# A nanobody on the helical face of a DUF6455 protein

The surface covered by this nanobody was formed mainly by two helical stretches of a DUF6455 domain-containing protein from Rhodobacterales. One presented aspartates, a methionine and a histidine, while the other offered mostly small or nonpolar side chains, with loops bordering both.

Target sequence: MPIDFSVRPLGDPMHHFWLAQSMAKATGVDLVGAMQGGRIAQQDWADMITHCRGCAWAEGCAHWLDAQESGMADVPSDCVNAAVFTGLKT

Starting nanobody: QVQLQESGGGLVQAGGSLRLSCAASGNISSLFYAGWYRQAPGKEREFVAGIFGRITSYADSVKGRFTISRDNAKNTVYLQMNSLKPEDTAVYYCAAGFRGDYGAYWGQGTQVTVSS

A model of the two together, with the target as the first chain:
Amino acid sequence: MPIDFSVRPLGDPMHHFWLAQSMAKATGVDLVGAMQGGRIAQQDWADMITHCRGCAWAEGCAHWLDAQESGMADVPSDCVNAAVFTGLKT
Amino acid sequence: QVQLQESGGGLVQAGGSLRLSCAASGNISSLFYAGWYRQAPGKEREFVAGIFGRITSYADSVKGRFTISRDNAKNTVYLQMNSLKPEDTAVYYCAAGFRGDYGAYWGQGTQVTVSS
Repeated sequence: MPIDFSVRPLGDPMHHFWLAQSMAKATGVDLVGAMQGGRIAQQDWADMITHCRGCAWAEGCAHWLDAQESGMADVPSDCVNAAVFTGLKT
Repeated sequence: QVQLQESGGGLVQAGGSLRLSCAASGNISSLFYAGWYRQAPGKEREFVAGIFGRITSYADSVKGRFTISRDNAKNTVYLQMNSLKPEDTAVYYCAAGFRGDYGAYWGQGTQVTVSS
């Protein structure tokens, strides 16, 4: 059995920065407040973007985000950073 | 490469308790985040609990009954499930992301069945 790690091209850093930022906005995560309050450090944000760059759902994420109009959406379970975003909403 | 293995599922009567474990093995860096998700037949996978640093989070349907925790020495994440209800019946999956790695890893799932 050739066990393959899934090897996908990494997503563009700028694109995934905007996807992650847009996810926070769509779901009501106050990133500025979280950083000011010490709940998330700059390194944690950088790691979130790094994880987002490896997301297999990036195209779906972009389409989902296009459909959102308010900061009241639940965090989609397909988001690789879903546990982090959901945690920051509390 | 990392593998996640869930264990601890089973059949339990309503009001009972189970403790799920998610053990990580392979070429592991430090844990960045972990989460538990569940999927009942005919339903979409839903978030149950997450842990990121000192921050834990829970779906409204499980708050006060479920507790997520981790043991870094064992590279294991736990879900303590108390006061179980038939509505908690599902396959439970763990997912984890590791620092310096891309994307997330998922386990194969463990069945939890709660009888009335």

Residues are numbered sequentially along each chain, not by an antibody scheme. Every structure and outcome here came from computer prediction, with nothing measured in an assay. Each round mutated the running best and was compared with it.

## CDR1 and CDR2 across the helices

Round 1 changed the nanobody's Ala34 to Ile, at a CDR1 position that only grazed the target's Ala83. Predicted affinity was essentially unchanged, and the starting design remained the running best. The isoleucine found no lasting contact, so the extra bulk probably had little to act on.

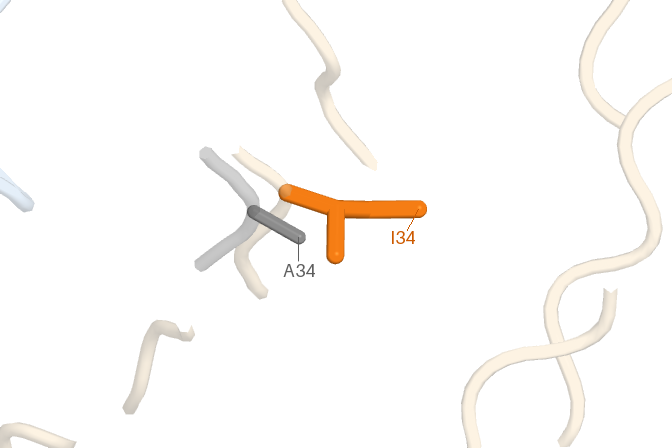
Ala34 to Ile, with no target residue near enough to draw; close-ups show old side chains in gray, new ones in orange and target residues in blue. Dashes in these pictures mark polar contacts in a single prediction; the discussion ignores those that don't recur across predictions.

In round 2, Ser57 to Asp altered a CDR2 residue that lay against the target's Thr86. Predicted affinity fell sharply, and the mutation was dropped. The complex could no longer be modelled with confidence. A carboxylate is costly to strip of water, and this uncharged patch may have offered nothing in return.

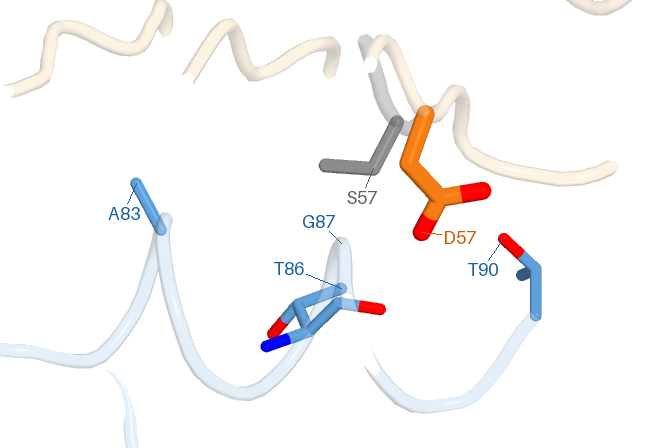
Ser57 to Asp, with the target's Ala83, Thr86, Gly87 and Thr90.

Round 3 combined Phe32 to Ile, Tyr33 to Gln and Asp101 to Gly. In CDR1, Phe32 had covered the target's Asp44, Asp47, Met48 and His51, while Tyr33 had rested on His51 and Val84 and hydrogen-bonded to the Val80 backbone. Asp101, in CDR3, had a backbone hydrogen bond to the target's His51. The result was expected to be a stronger binder and became the running best.

Ile32 kept to the target's Asp47 and His51, Gln33 hydrogen-bonded to His51 and Asn81, and Gly101 hardly met the target. An amide can both donate and accept hydrogen bonds, which may suit that polar pair, but no single mutation could be credited.

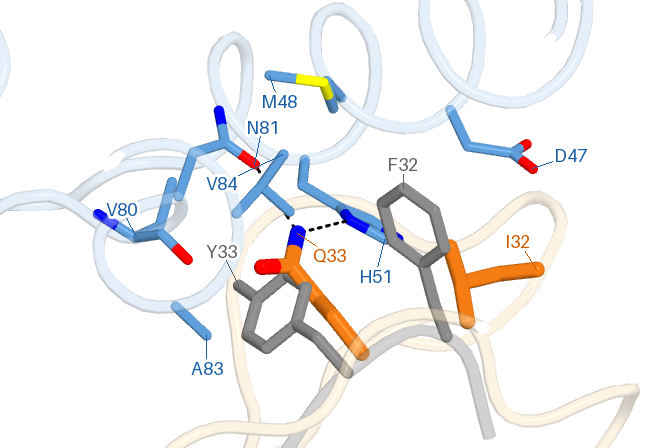
Tyr33 to Gln and Phe32 to Ile, with target residues including Asp47, Met48, His51, Asn81 and Val84.

## Around the target's Asp44 and Asp47

Round 4 brought Phe52 to Tyr in CDR2, with Gly97 to Glu and Phe98 to Ile in CDR3. Phe52 had sat against the target's Ile40, Asp44 and Val84; Gly97 had skimmed His51, and the Phe98 backbone had hydrogen-bonded to it. The trio was expected to hurt badly and was discarded. No reliable binding arrangement emerged. Burying a new hydroxyl or charge could have been responsible, though the effects could not be separated.

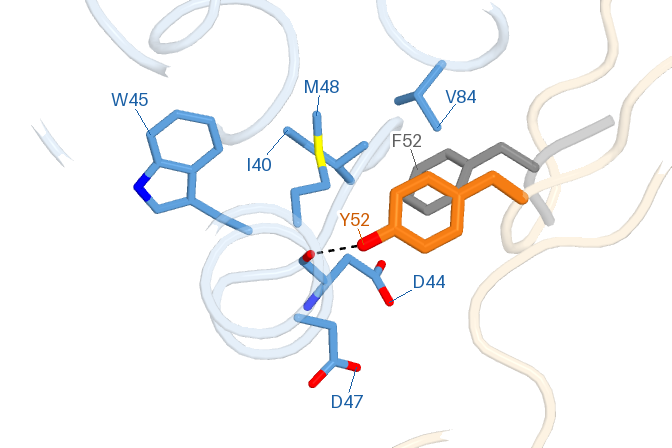
Phe52 to Tyr, with the target's Ile40, Asp44, Trp45, Asp47, Met48 and Val84.

Round 5 swapped Arg99 to Lys in CDR3, where the arginine had leaned on the target's Gln43 and formed a salt bridge with Asp47. Predicted affinity increased, and the lysine was carried forward. It preserved the salt bridge but left Gln43. Meanwhile, the nanobody's Phe52 moved from the target's Ile40 to Met48, and its Ile55 from Arg39 to Leu88. The slimmer cation may have let CDR2 settle onto these nonpolar partners.

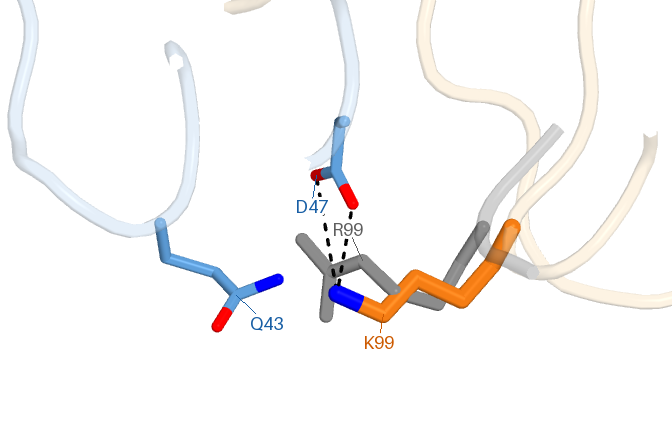
Arg99 to Lys, with the target's Gln43 and Asp47.

Round 6 tested Phe52 to Val, replacing the ring that now lay on the target's Asp44, Met48 and Val84. This design was expected to be a much weaker binder and was not kept. Its placement on the target was uncertain. Valine was probably too short to span the two helices as phenylalanine had.

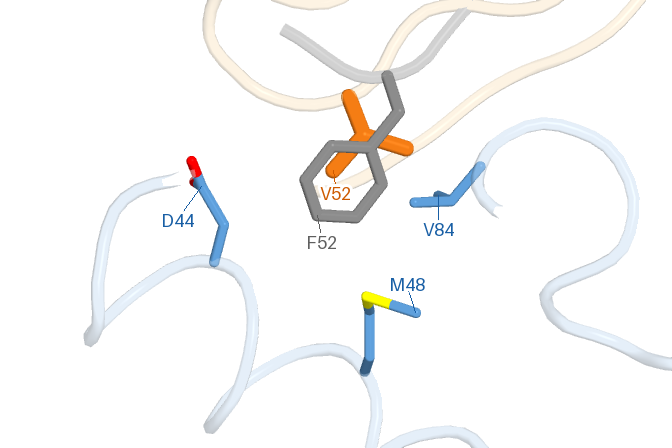
Phe52 to Val, with the target's Asp44, Met48 and Val84.

The mutation in round 7 was Gly100 to Tyr, at a CDR3 position that just brushed the target's Thr50. A large decrease in predicted affinity ruled it out, and no trustworthy complex was obtained. With so little contact to lose, the cause may have lain within the loop, since glycine permits backbone angles that other residues resist.

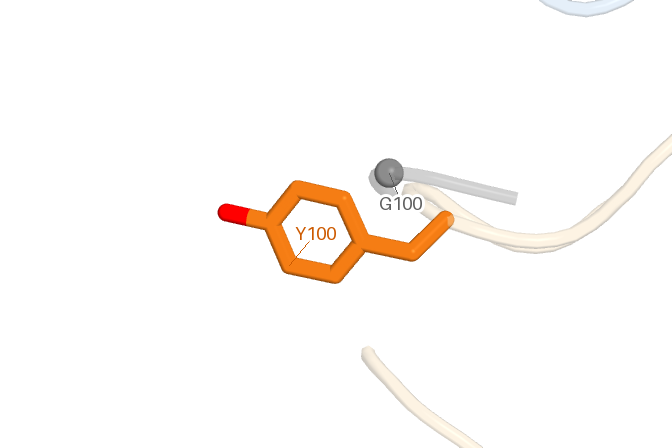
Gly100 to Tyr, with no target residue close enough to appear.

Round 8 introduced Tyr58 to Arg, Lys99 to His and Tyr102 to Lys. Tyr58, in CDR2, had lightly touched the target's Thr86, Lys99 had paired with Asp47, and Tyr102, in CDR3, had lain across Leu10, Thr50 and Arg53. Predicted affinity dropped steeply, so none was retained. The model could not place the nanobody confidently. Histidine is mostly neutral and would make a poor salt bridge, while Lys102 could have been repelled by the target's Arg53, but neither idea was tested alone.

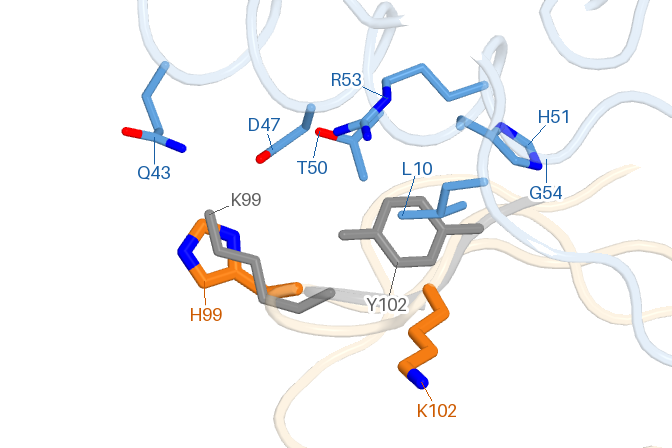
Tyr102 to Lys and Lys99 to His, with target residues including Leu10, Asp47, Thr50 and Arg53.

## From the target's Leu88 to Val80

Round 9 shortened Ile55 to Val, trimming a CDR2 side chain that rested on the target's Gly87 and Leu88. Losing that one carbon was expected to hurt greatly, and Ile55 stayed. Valine still met Gly87 but no longer reached Leu88, and the nanobody's Phe52 regained contact with the target's Ile40. Nonpolar reach therefore seemed to matter here.

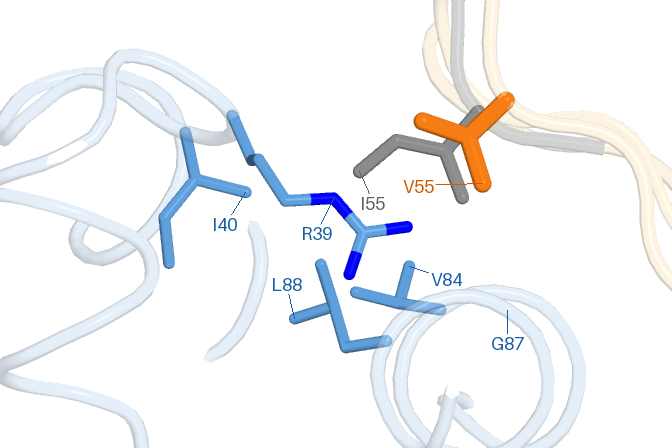
Ile55 to Val, with the target's Arg39, Ile40, Val84, Gly87 and Leu88.

In round 10, Gln33 to Met replaced the amide that hydrogen-bonded to the target's His51 and Asn81. The variant was set aside as a far weaker binder in the prediction, with no dependable bound structure. Methionine is about as long as glutamine but hydrogen-bonds poorly, unlike both glutamine and the original tyrosine. This position probably needed a polar tip.

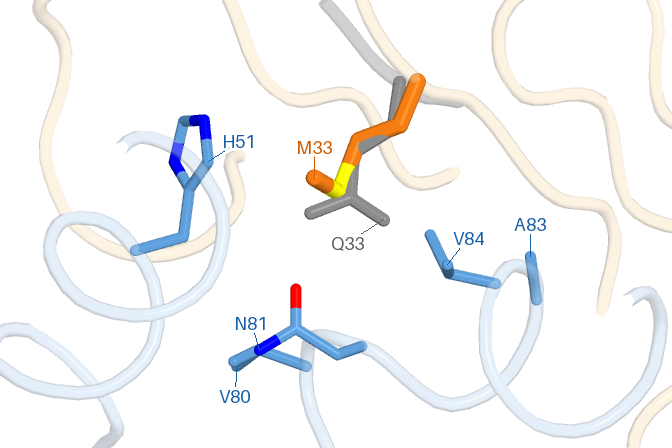
Gln33 to Met, with the target's His51, Val80, Asn81, Ala83 and Val84.

Round 11 enlarged Ala104 to Leu in CDR3, where the alanine by then made only a glancing contact with the target's Val80. The mutation was expected to help and joined the running best. Leucine packed against Val80, plausibly closing a gap and shielding both nonpolar side chains from water.

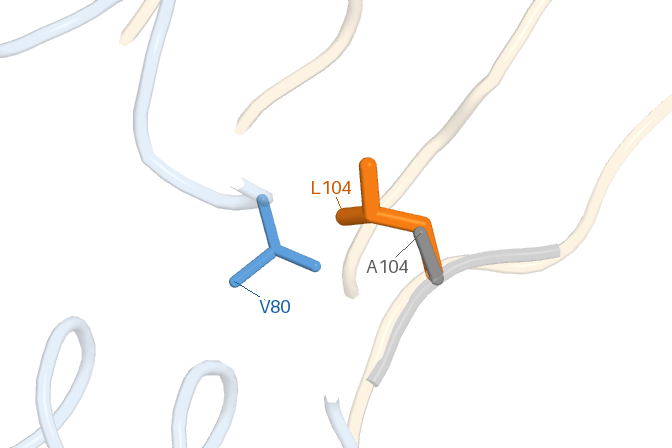
Ala104 to Leu, with the target's Val80.

## CDR3 beside the target's His51

Round 12 changed Phe98 to His, at a residue whose backbone hydrogen-bonded to the target's His51. Predicted affinity decreased, so Phe98 remained. The backbone bond survived, but the nanobody's Ile32 came away from the target's Asp47 and His51, and its Gln33 lost the bond to Asn81. The phenyl ring may have been supporting CDR1 in a way the smaller, polar ring could not.

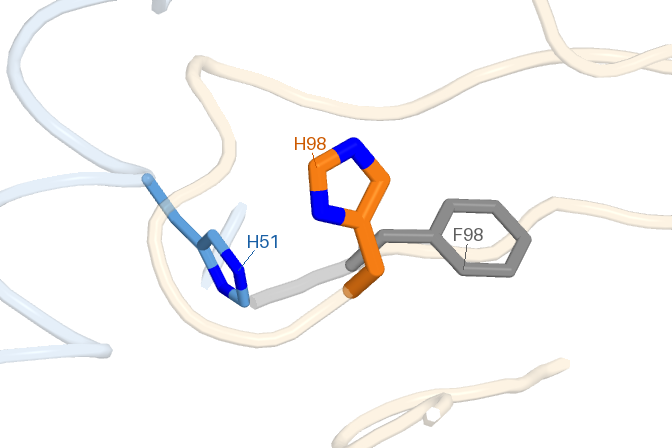
Phe98 to His, with the target's His51.

Round 13 tried Gly101 to Ser, at the fringe of the target's Thr50 and His51. There was no appreciable change in predicted affinity, and the running best kept its glycine. Serine was just as marginal a contact, suggesting room for a small side chain but nothing for it to gain.

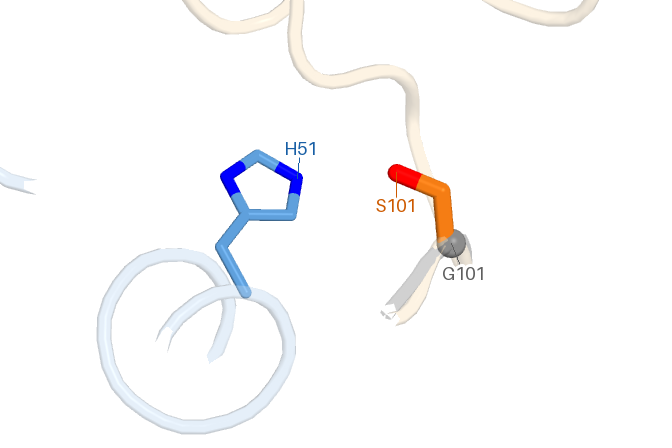
Gly101 to Ser, with the target's His51.

In round 14, Gly103 to Ile altered a residue that was hydrogen-bonded to the target's His51, backbone to backbone. The design was expected to be a weaker binder and went no further. That bond disappeared, as did the one from the nanobody's Gln33 to the target's Asn81, and Ile103 merely grazed the target's Gly54. A branched side chain probably prevented the close approach that glycine allowed.

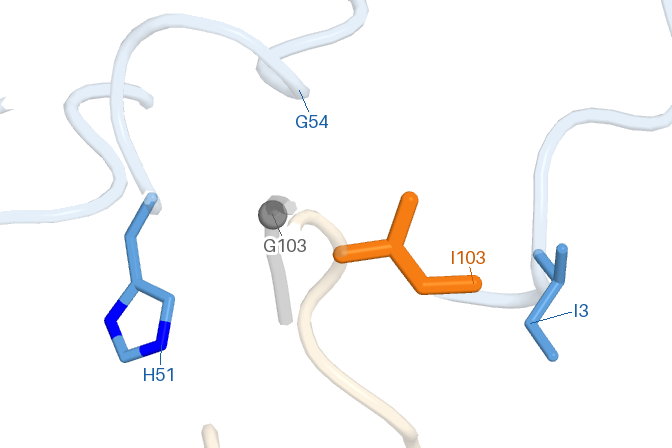
Gly103 to Ile, with the target's Ile3, His51 and Gly54.

## Where the loops met the target's Gly87 and His51

Round 15 joined Ile55 to Leu, Gly97 to Ala and Gly101 to Glu. Ile55 had contacted the target's Gly87 and Leu88, while both glycines had sat at the edge of His51, with Gly101 also near Thr50. Together they lowered predicted affinity and were left behind.

Leu55 kept both partners and added the target's Val84, and Glu101 stayed peripheral. Ala97 now pressed on the target's His51, while Gln33 lost its hydrogen bonds to His51 and Asn81. The added methyl may have displaced the glutamine, although it was never tested by itself.

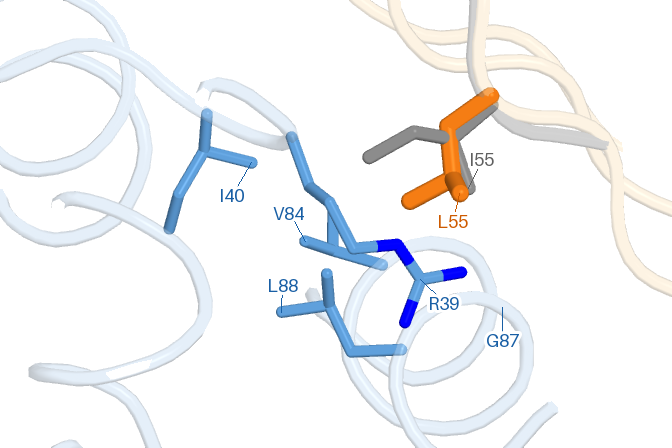
Ile55 to Leu, with the target's Arg39, Ile40, Val84, Gly87 and Leu88.

Round 16 comprised Gln33 to Asn, Ile55 to Gln and Thr56 to Ser. Gln33 had bridged the target's His51 and Asn81, Ile55 had covered Gly87 and Leu88, and Thr56 had faintly touched Gly87. Predicted affinity decreased greatly, leaving the running best as it was.

The shorter Asn33 lay on the target's Val84 without either hydrogen bond, Gln55 turned to bond with the target's Arg39, and Ser56 had no stable contact. The new polar bonds apparently did not repay what was lost, though the cost could not be assigned to one mutation.

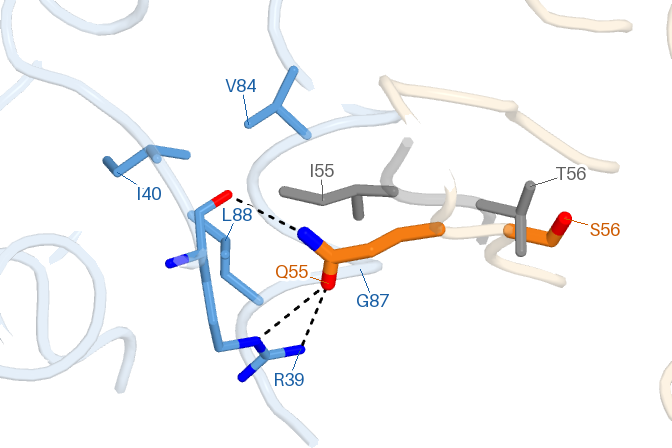
Ile55 to Gln and Thr56 to Ser, with the target's Arg39, Ile40, Val84, Gly87 and Leu88.

Round 17 changed Ile32 to Trp, where isoleucine had rested on the target's Asp47 and His51. A much weaker binder was predicted, and the mutation was rejected. Tryptophan spread over the target's Asp44, Asp47, Met48, His51 and Val84 and hydrogen-bonded to Asp47. However, the nanobody's Gln33 lost His51 and its Phe52 lost Met48. The large ring probably gained its contacts by crowding out its neighbors.

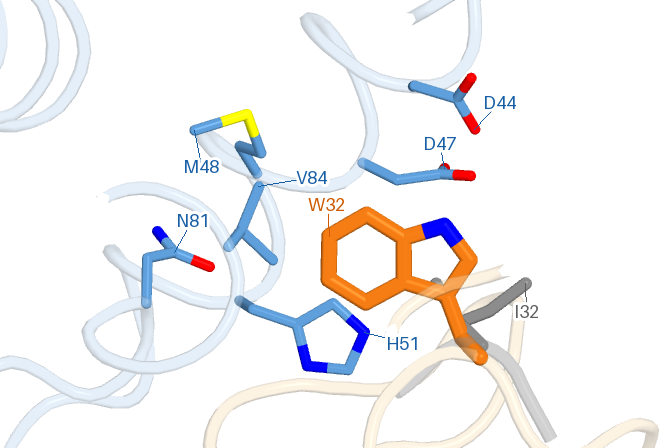
Ile32 to Trp, with the target's Asp44, Asp47, Met48, His51, Asn81 and Val84.

## The interface as a whole

The best design overall came from round 11 and carried Phe32 to Ile, Tyr33 to Gln, Arg99 to Lys, Asp101 to Gly and Ala104 to Leu. Its interface was modelled confidently, and it was expected to be a much stronger binder than the start.

Final nanobody: QVQLQESGGGLVQAGGSLRLSCAASGNISSLIQAGWYRQAPGKEREFVAGIFGRITSYADSVKGRFTISRDNAKNTVYLQMNSLKPEDTAVYYCAAGFKGGYGLYWGQGTQVTVSS

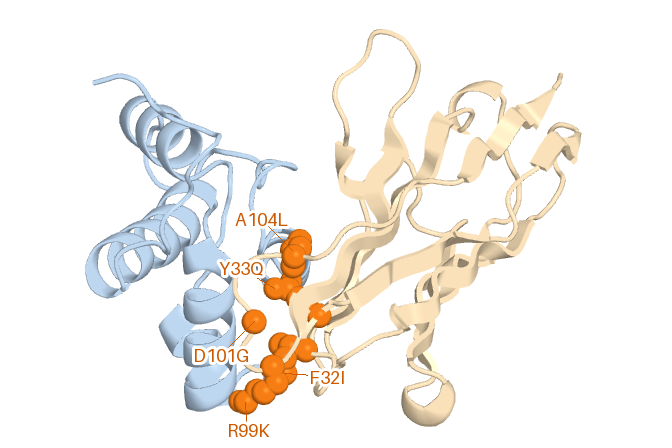
The whole final complex, with the target in pale blue, the nanobody in pale orange and side chains that differ from the start as orange spheres.

The predictions favored an interface centered on the target's His51, held by the nanobody's Gln33 and the backbones of Phe98 and Gly103. Position 33 appeared to need a polar side chain long enough to bridge to the target's Asn81, with a moderately sized nonpolar neighbor at 32. At position 99, lysine was the preferred partner for the target's Asp47.

Around that center, the models favored nonpolar packing: Phe52 on the target's Met48 and Val84, Ile55 on Gly87 and Leu88, and Leu104 on Val80. The nanobody's Tyr102 covered the target's Leu10, Thr50 and Arg53, while its Ser57 and framework Phe47 lay along Ala83 and Thr86.

The predictions argued against shortening the nanobody's side chains at 52 or 55, placing an acid at 57, making 98 polar, or putting bulk in place of Gly100 or Gly103. Added contacts were best avoided where they displaced existing ones, especially those around the target's His51.